# Tuning a minibinder against a DUF1330 domain

The site on this DUF1330 domain-containing protein from Acidimicrobiales poses a mixed chemical problem. A helix and the neighbouring strands expose leucine, proline, valine and phenylalanine, with several acidic side chains and an arginine close by. A binder has to cover the greasy part while finding acceptable neighbours for the charges.

Target sequence: MTNSNGSGPDLHVEPTRAQIERLLGAGTEGPVTMLNLLRYKDLADYSKCPELAPEATISGREAYESYSLGVLPILAELGAEVLLFGPCHPTLIGPETEAWDDIALIRYPGVDSFISMTTSEDYLAIGGHRNAALADSRLVPTGAVAP

Starting binder, a 72-residue minibinder: MHFKKFKNLKSAKFIKKQVEKVIKKISKKTKDPKKKKELKELFEEFKKELENSDDPRAVFYSFVLELHKILR

The two are predicted to dock like this:
Amino acid sequence: MTNSNGSGPDLHVEPTRAQIERLLGAGTEGPVTMLNLLRYKDLADYSKCPELAPEATISGREAYESYSLGVLPILAELGAEVLLFGPCHPTLIGPETEAWDDIALIRYPGVDSFISMTTSEDYLAIGGHRNAALADSRLVPTGAVAP
Amino acid sequence: MHFKKFKNLKSAKFIKKQVEKVIKKISKKTKDPKKKKELKELFEEFKKELENSDDPRAVFYSFVLELHKILR
């Protein structure tokens, strides 16, 4: 089953059309910091993007590393900032089954710049690595607070 | 211990290859000699840290943050 509209509680890798429409419709102005919580597959699954598959089977974490390397130049050109990227420790407060491998915090100049990135040819050329890597994720837009 | 050592060596080999490819690609596109030098130095440091580290994931996180600083 491959329903990306949130039909399974553990499988949230891509946004739904409704979620994208809500983000655009909110009219949020100024920088947006995207909170990424990431849980990797044991083995990467390139079935939806076989053209990106490496010769050898790799882990989900390794696929995400490939994604990270591909997206960094795109983020730099866009003016986005990587504020945090590192491991998650066991969840202190939450459901017993909740576990995340890594966290990333990335601040974009605006919602429009985030959307422009995710629809660009340069991003689409490497975005399949992210899909191949993730068993589950959360992507939460947050407000930036100026110092 | 032997199993963990073998797994770390395989992971380190993969990521070293991927980093090398990305650094070469970025360096080809970069006209600034200072940035070319920084990229070369970053890759050499990455390789040294990867050889000496028990935790290649930590080395990769640091590499990502340093590469970001060069590119922005």

The binder meets the site mainly through its first and third helices. Each mutant is built on the current lead, the best design at that point, and compared with it. All structures and binding outcomes here come from computed predictions of the interface, and none is measured.

## 1. F63Y

With F63Y in place, the binder is predicted to fall far behind the current lead, which is the starting design. F63, in the binder's third helix, rests against target L69. The tyrosine version yields no reliable binding arrangement, so there are no new contacts to inspect. A plausible inference is that the added hydroxyl is costly in a nonpolar spot with no hydrogen-bond partner. The phenylalanine stays.

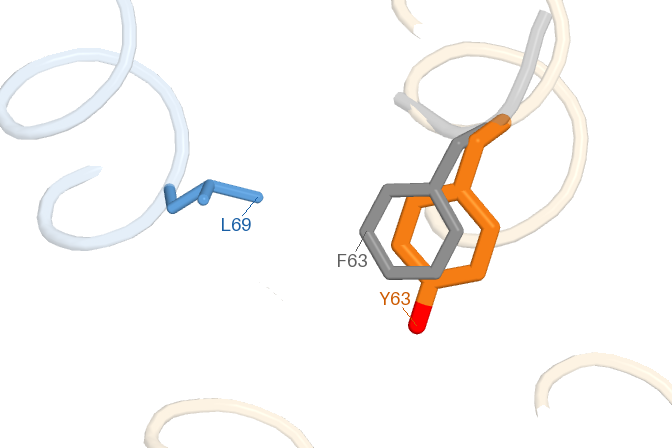
F63Y near target L69, with the old side chain in gray, the new one in orange and target residues in blue. Only one of the repeated predictions is pictured each time, with dashes for its possible hydrogen bonds; the description keeps to bonds found in a majority of the models.

## 2. F60W

Swap in F60W and the model gives a much weaker binder. F60 sits in the third helix, nestled among target E65, S68, L69 and F85, where the target's helix meets a strand. With tryptophan the binder docks differently, and W60 lies against target T119 instead. The larger ring system probably cannot fit the original space, and the replacement is dropped.

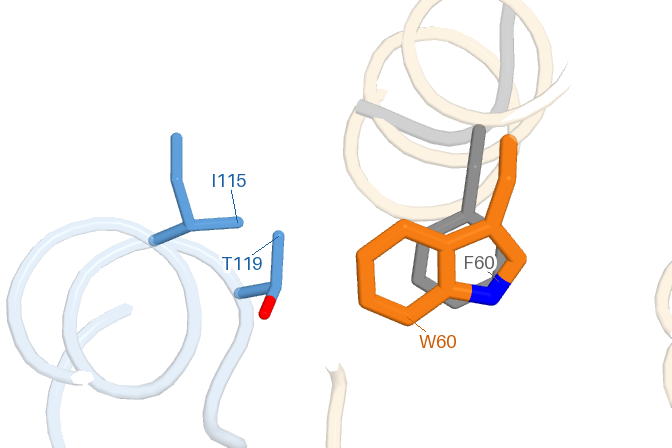
F60W with target I115 and T119, the old binder superimposed on the new pose.

## 3. F14L

The F14L mutant ranks below the current lead in predicted binding. In the first helix, F14 lies against target I58 and E62. Leucine reaches the same residues, and binder Q18 even gains a hydrogen bond to target S66. That is not enough, perhaps because a flat aromatic ring covers this patch better than a smaller, branched side chain. F14 is kept.

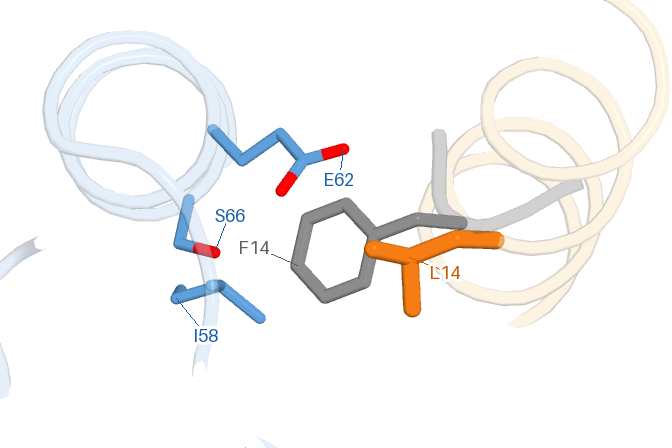
F14L with target I58, E62 and S66.

## 4. I26F

I26F leaves the binder's predicted hold on the target looser than the current lead's. Isoleucine at this first-helix position touches target P73, and so does phenylalanine. Aromatic rings often pair well with proline, but here the extra bulk finds no new partner. The contacts alone do not explain the loss, and isoleucine remains.

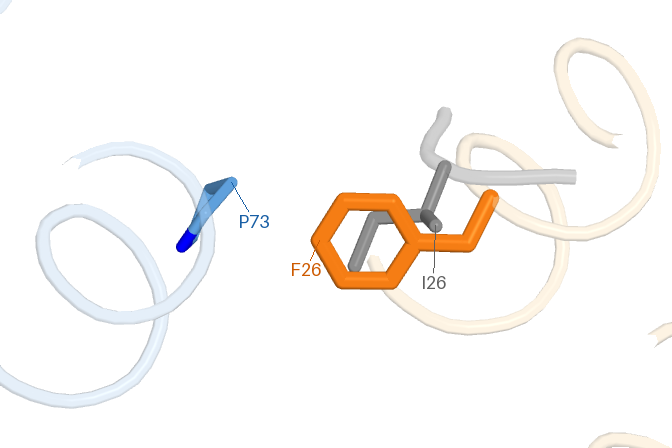
I26F beside target P73.

## 5. L71A

For L71A, predicted affinity is greatly diminished relative to the current lead. L71, near the end of the binder's third helix, covers target L72 and P73. Alanine reaches neither and only grazes target A76. The likely cost is lost hydrophobic burial, since a methyl group cannot span the gap that leucine fills. The mutant is set aside.

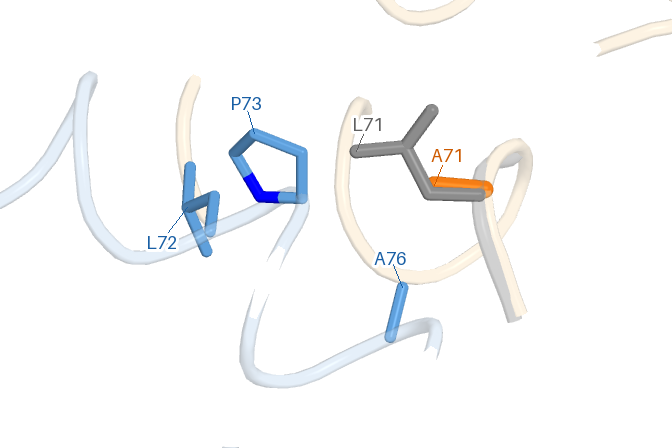
L71A with target L72, P73 and A76.

## 6. H68Y

With H68Y in place, the binder is predicted to underperform the current lead. H68, in the third helix, lies along target E81 and V82 and hydrogen-bonds to the V82 backbone. Tyrosine keeps those neighbours and adds target L72, A76 and A80, but its hydrogen bond goes to the A80 backbone instead.

Binder L65 also gains contact with target V82, while binder R72 loses its salt bridge to target E81. The broader footprint apparently does not make up for disturbing the polar pairings along this strand, so histidine stays.

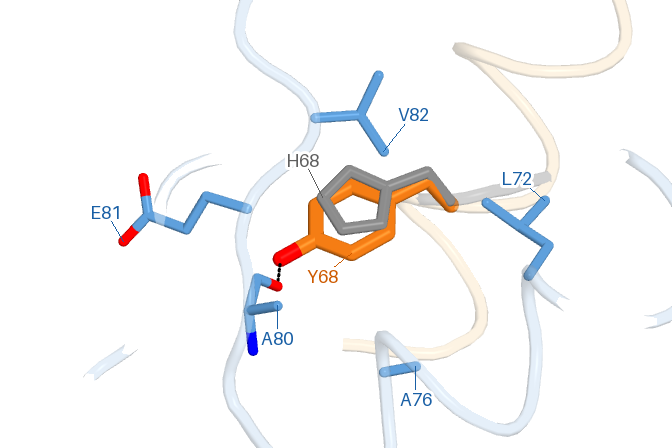
H68Y with target L72, A76, A80, E81 and V82.

## 7. L71E

Swap in L71E and the predicted result is a far weaker binder. Leucine's nonpolar contact with target L72 and P73 gives way to a complex that cannot be placed with confidence. A carboxylate is expensive to strip of water, and those target side chains offer nothing in return. Together with L71A, this suggests that the position needs both reach and hydrophobicity. L71 is retained.

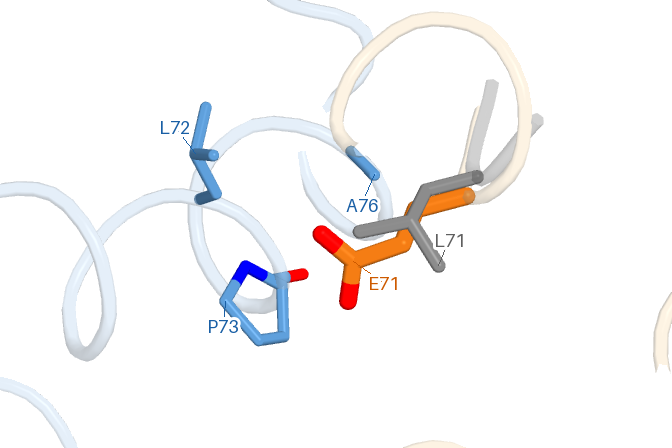
L71E with target L72, P73 and A76, the mutant superimposed on the earlier design's pose.

## 8. F14H + V19E

The F14H + V19E mutant stands far below the current lead in predicted binding. Both replacements are in the first helix. H14 makes no consistent target contact, where phenylalanine covered target I58 and E62. E19 still touches target L69, as valine did, but brings a negative charge close to target E65.

The binder shifts on the target, with its K16 meeting target E62 and its I15 leaving target E65. Lost ring contact and charge repulsion are both reasonable suspects, and this pair cannot separate them. Neither replacement is kept.

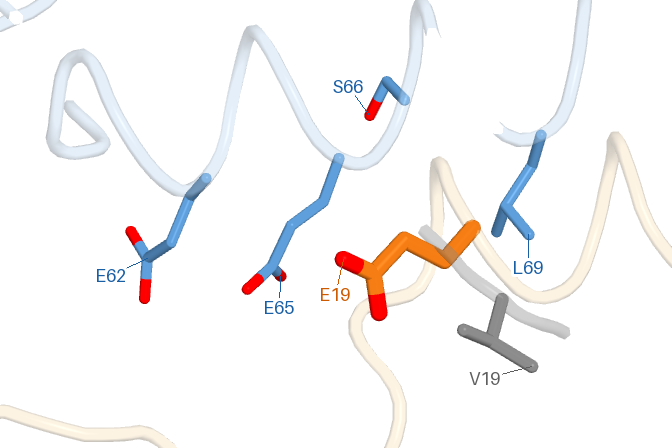
V19E with target E62, E65, S66 and L69, the old binder superimposed on the new pose.

## 9. V19F

V19F loosens the modelled grip compared with the current lead. Valine and phenylalanine both contact target L69, so the larger side chain adds no partner. Crowding is possible, since binder V22, F60 and F63 gather around the same leucine, but the contacts do not establish a cause. V19 stays.

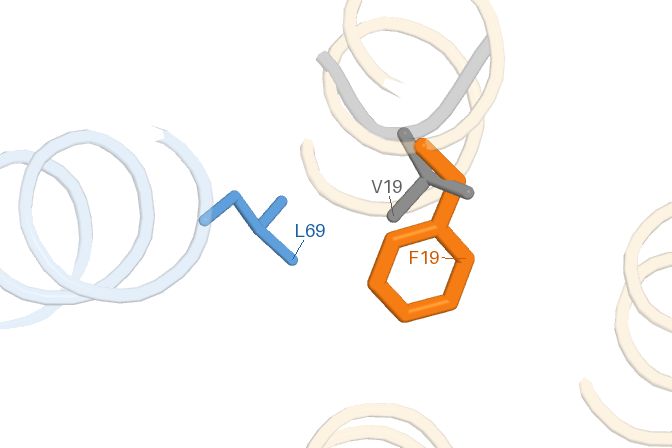
V19F beside target L69.

## 10. R57V

For R57V, predicted affinity improves over the current lead. Binder R57, in the third helix, lies against target R61, which puts positive charges side by side. Valine keeps the contact and has no charge, so relief of repulsion is the natural reading. This mutant becomes the current lead.

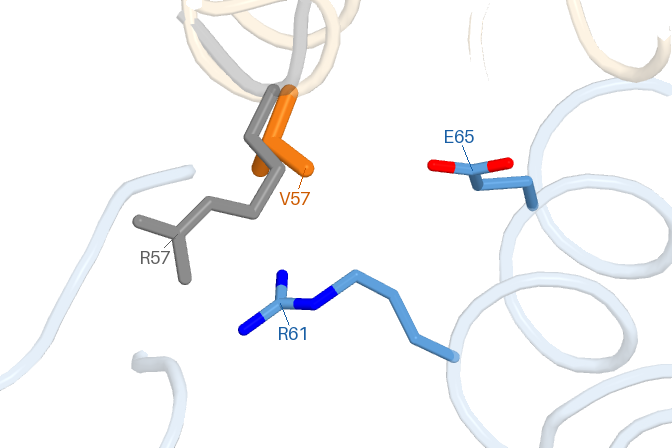
R57V with target R61 and E65.

## 11. S11E

With S11E in place, the binder is predicted to outperform the current lead. S11, in the first helix, only brushes target E62. Glutamate sits near target E62 and E65, which looks unfavourable on charge alone. However, neighbouring binder K10 now forms a salt bridge with target E62. The longer side chain may help settle this part of the helix, though its own contacts do not explain the gain. S11E joins R57V in the current lead.

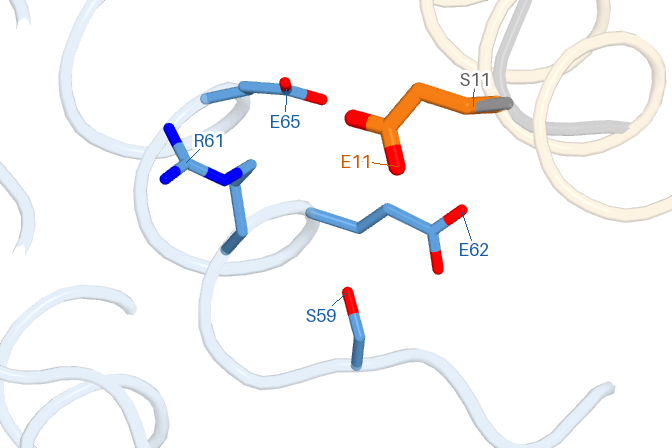
S11E with target S59, R61, E62 and E65.

## 12. E11D

Swap in E11D and the binder is expected to end up much weaker than the current lead. Aspartate remains near target E62 but is no longer close to target E65. Having less like charge nearby should help, so the contacts do not account for the drop. Aspartate is shorter and generally less comfortable in a helix than glutamate, and either could matter. E11 is kept.

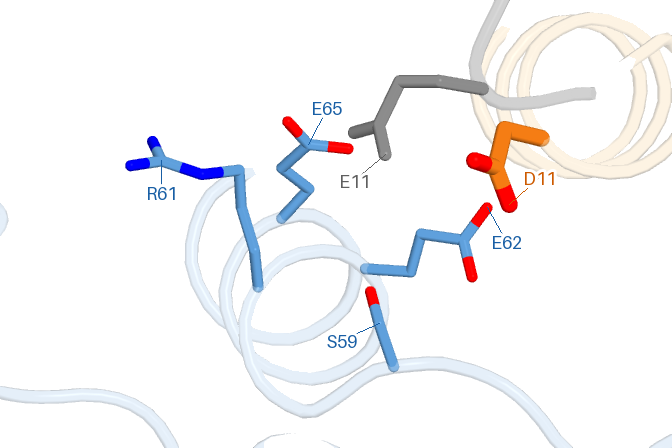
E11D with target S59, R61, E62 and E65.

## 13. E11Q

The E11Q mutant comes out about level with the current lead in predicted binding. Glutamine removes the like-charge pairing with target E62 and E65 and makes only glancing contact with E62.

Glutamate and glutamine share a length and both suit helices, while the shorter serine and aspartate fare worse. That pattern suggests reach or helix preference matters more here than charge. With no gain from the replacement, the current lead keeps E11.

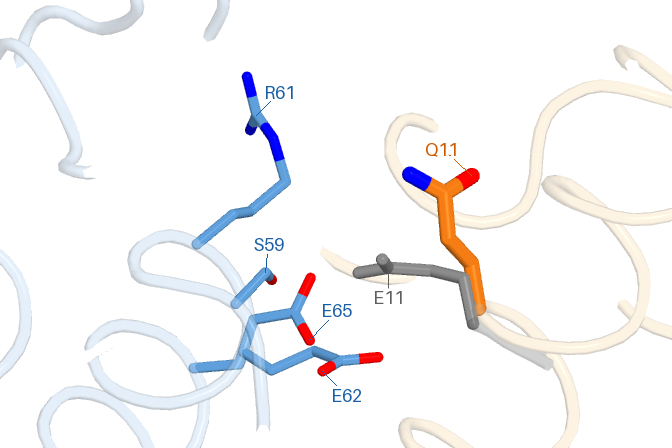
E11Q with target S59, R61, E62 and E65.

## 14. F6I + V57G

F6I + V57G leaves the predicted hold tighter than the current lead's. Position 6, in the binder's first helix, has no lasting target contact as either residue. At binder position 57, glycine gives up valine's contact with target R61. Meanwhile binder E11 gains a backbone hydrogen bond involving target E62, settles against target E65, and no longer has its charge close to E62.

A small reseating of the binder could explain this, but neither replacement is tested alone, so neither gets the credit. Both pass into the current lead.

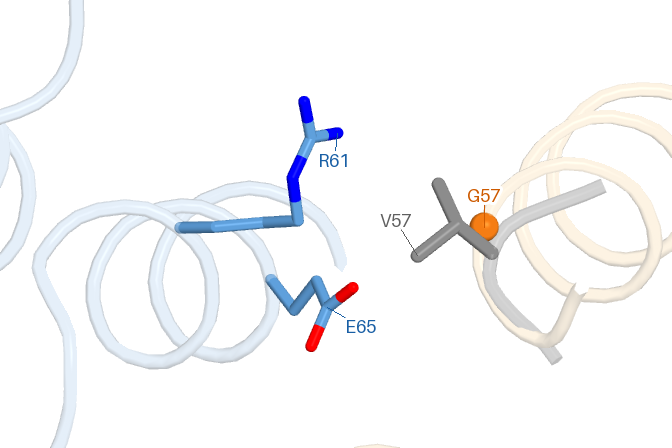
V57G with target R61 and E65.

## 15. F60Y

For F60Y, predicted affinity is diminished versus the current lead. Tyrosine keeps phenylalanine's contacts with target E65, L69 and F85, and adds hydrogen bonds to target S68 and the E65 backbone. Those bonds may not repay the cost of burying and making room for a hydroxyl. Since tryptophan also loses here, the space seems closely matched to phenylalanine, which stays.

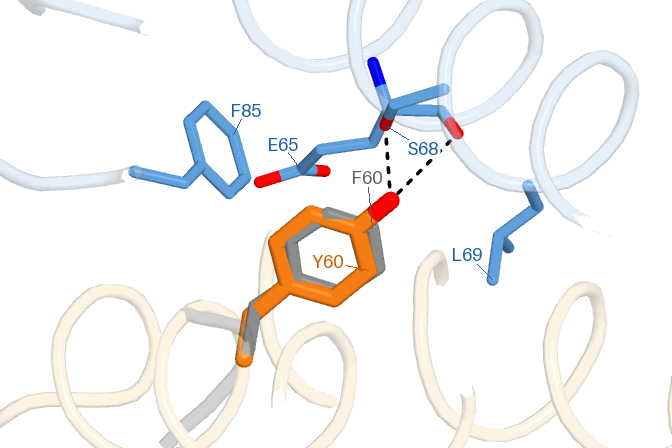
F60Y with target E65, S68, L69 and F85.

## 16. R72K

With R72K in place, the binder is predicted to roughly match the current lead. Either side chain, at the binder's C-terminal end, forms a salt bridge with target E81, so the two cations appear interchangeable. Binder K10 loses its bridge to target E62 without an evident net penalty, which cautions against treating that bridge as essential. R72 is retained.

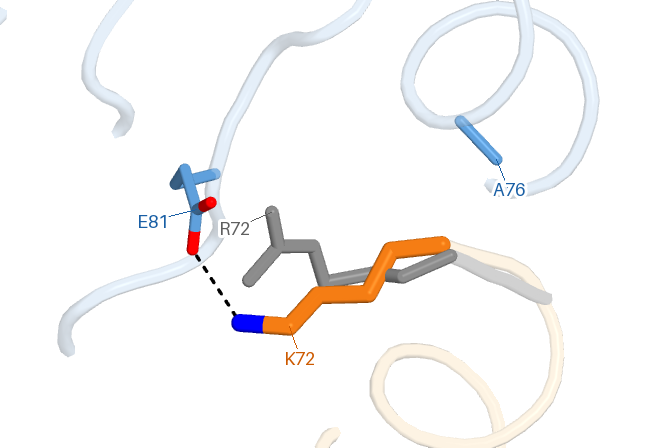
R72K with target A76 and E81.

## 17. I15Y + Y61N

Swap in I15Y + Y61N and the prediction is a far weaker binder than the current lead. In the first helix, Y15 touches target E65 just as isoleucine does. In the third, binder Y61 lies across target F85, G86, P87 and D102 and hydrogen-bonds to target R61 and D102, whereas asparagine keeps only the F85 contact.

Binder K10 and E11 also lose their salt bridge and backbone hydrogen bond with target E62, and E11's charge is no longer near target E65. Losing the tyrosine's network is a plausible cause, but I15Y may contribute too. Both replacements are dropped.

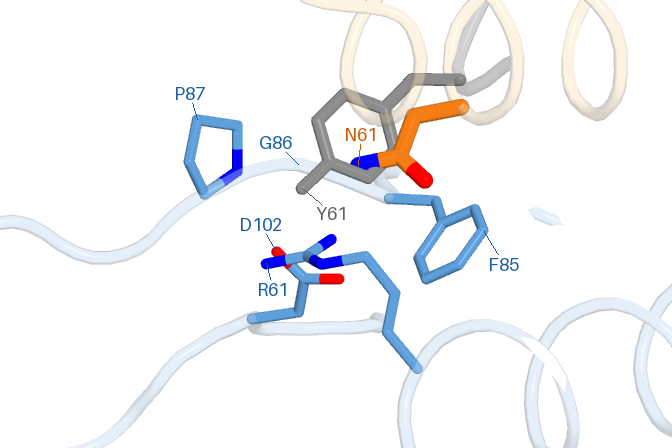
Y61N with target R61, F85, G86, P87 and D102.

## What this target wants from a binder

The best design overall comes from mutant 14 and differs from the start by F6I + S11E + R57G. It is predicted to bind far better than the starting design, with a confidently modelled interface.

Final sequence: MHFKKIKNLKEAKFIKKQVEKVIKKISKKTKDPKKKKELKELFEEFKKELENSDDPGAVFYSFVLELHKILR

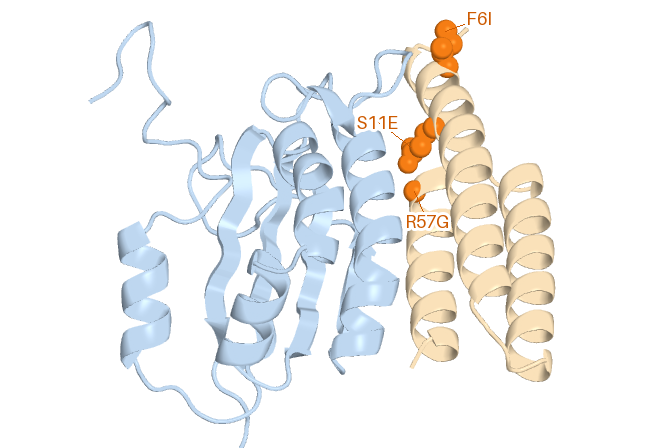
The whole final complex, with the target in pale blue, the binder in pale orange and side chains that differ from the start as orange spheres.

The predictions favor a closely fitted nonpolar core. On the binder, that means phenylalanine at 60 and 63 and valine at 19 around target L69, with isoleucine at 26 and leucine at 71 over the target's L72 and P73 patch. Phenylalanine is also preferred at binder position 14, against target I58 and E62. Binder V22, V64 and L67 complete the core, though they are never varied.

Around that core, the models favor binder H68 for the target V82 backbone, and either arginine or lysine at binder position 72 for target E81. Binder Y61 is worth preserving for its ring contacts and hydrogen bonds, although its only replacement comes paired with another. Binder position 57, near target R61, does best small and uncharged, and binder position 11 suits glutamate or glutamine.

The things to avoid, on these predictions, are extra bulk or hydroxyls on core residues that already fit, alanine or glutamate at binder position 71, aspartate at 11 and arginine at 57. New contacts alone are a poor guide on this surface, since H68Y and F60Y both add them and both are predicted to bind less well.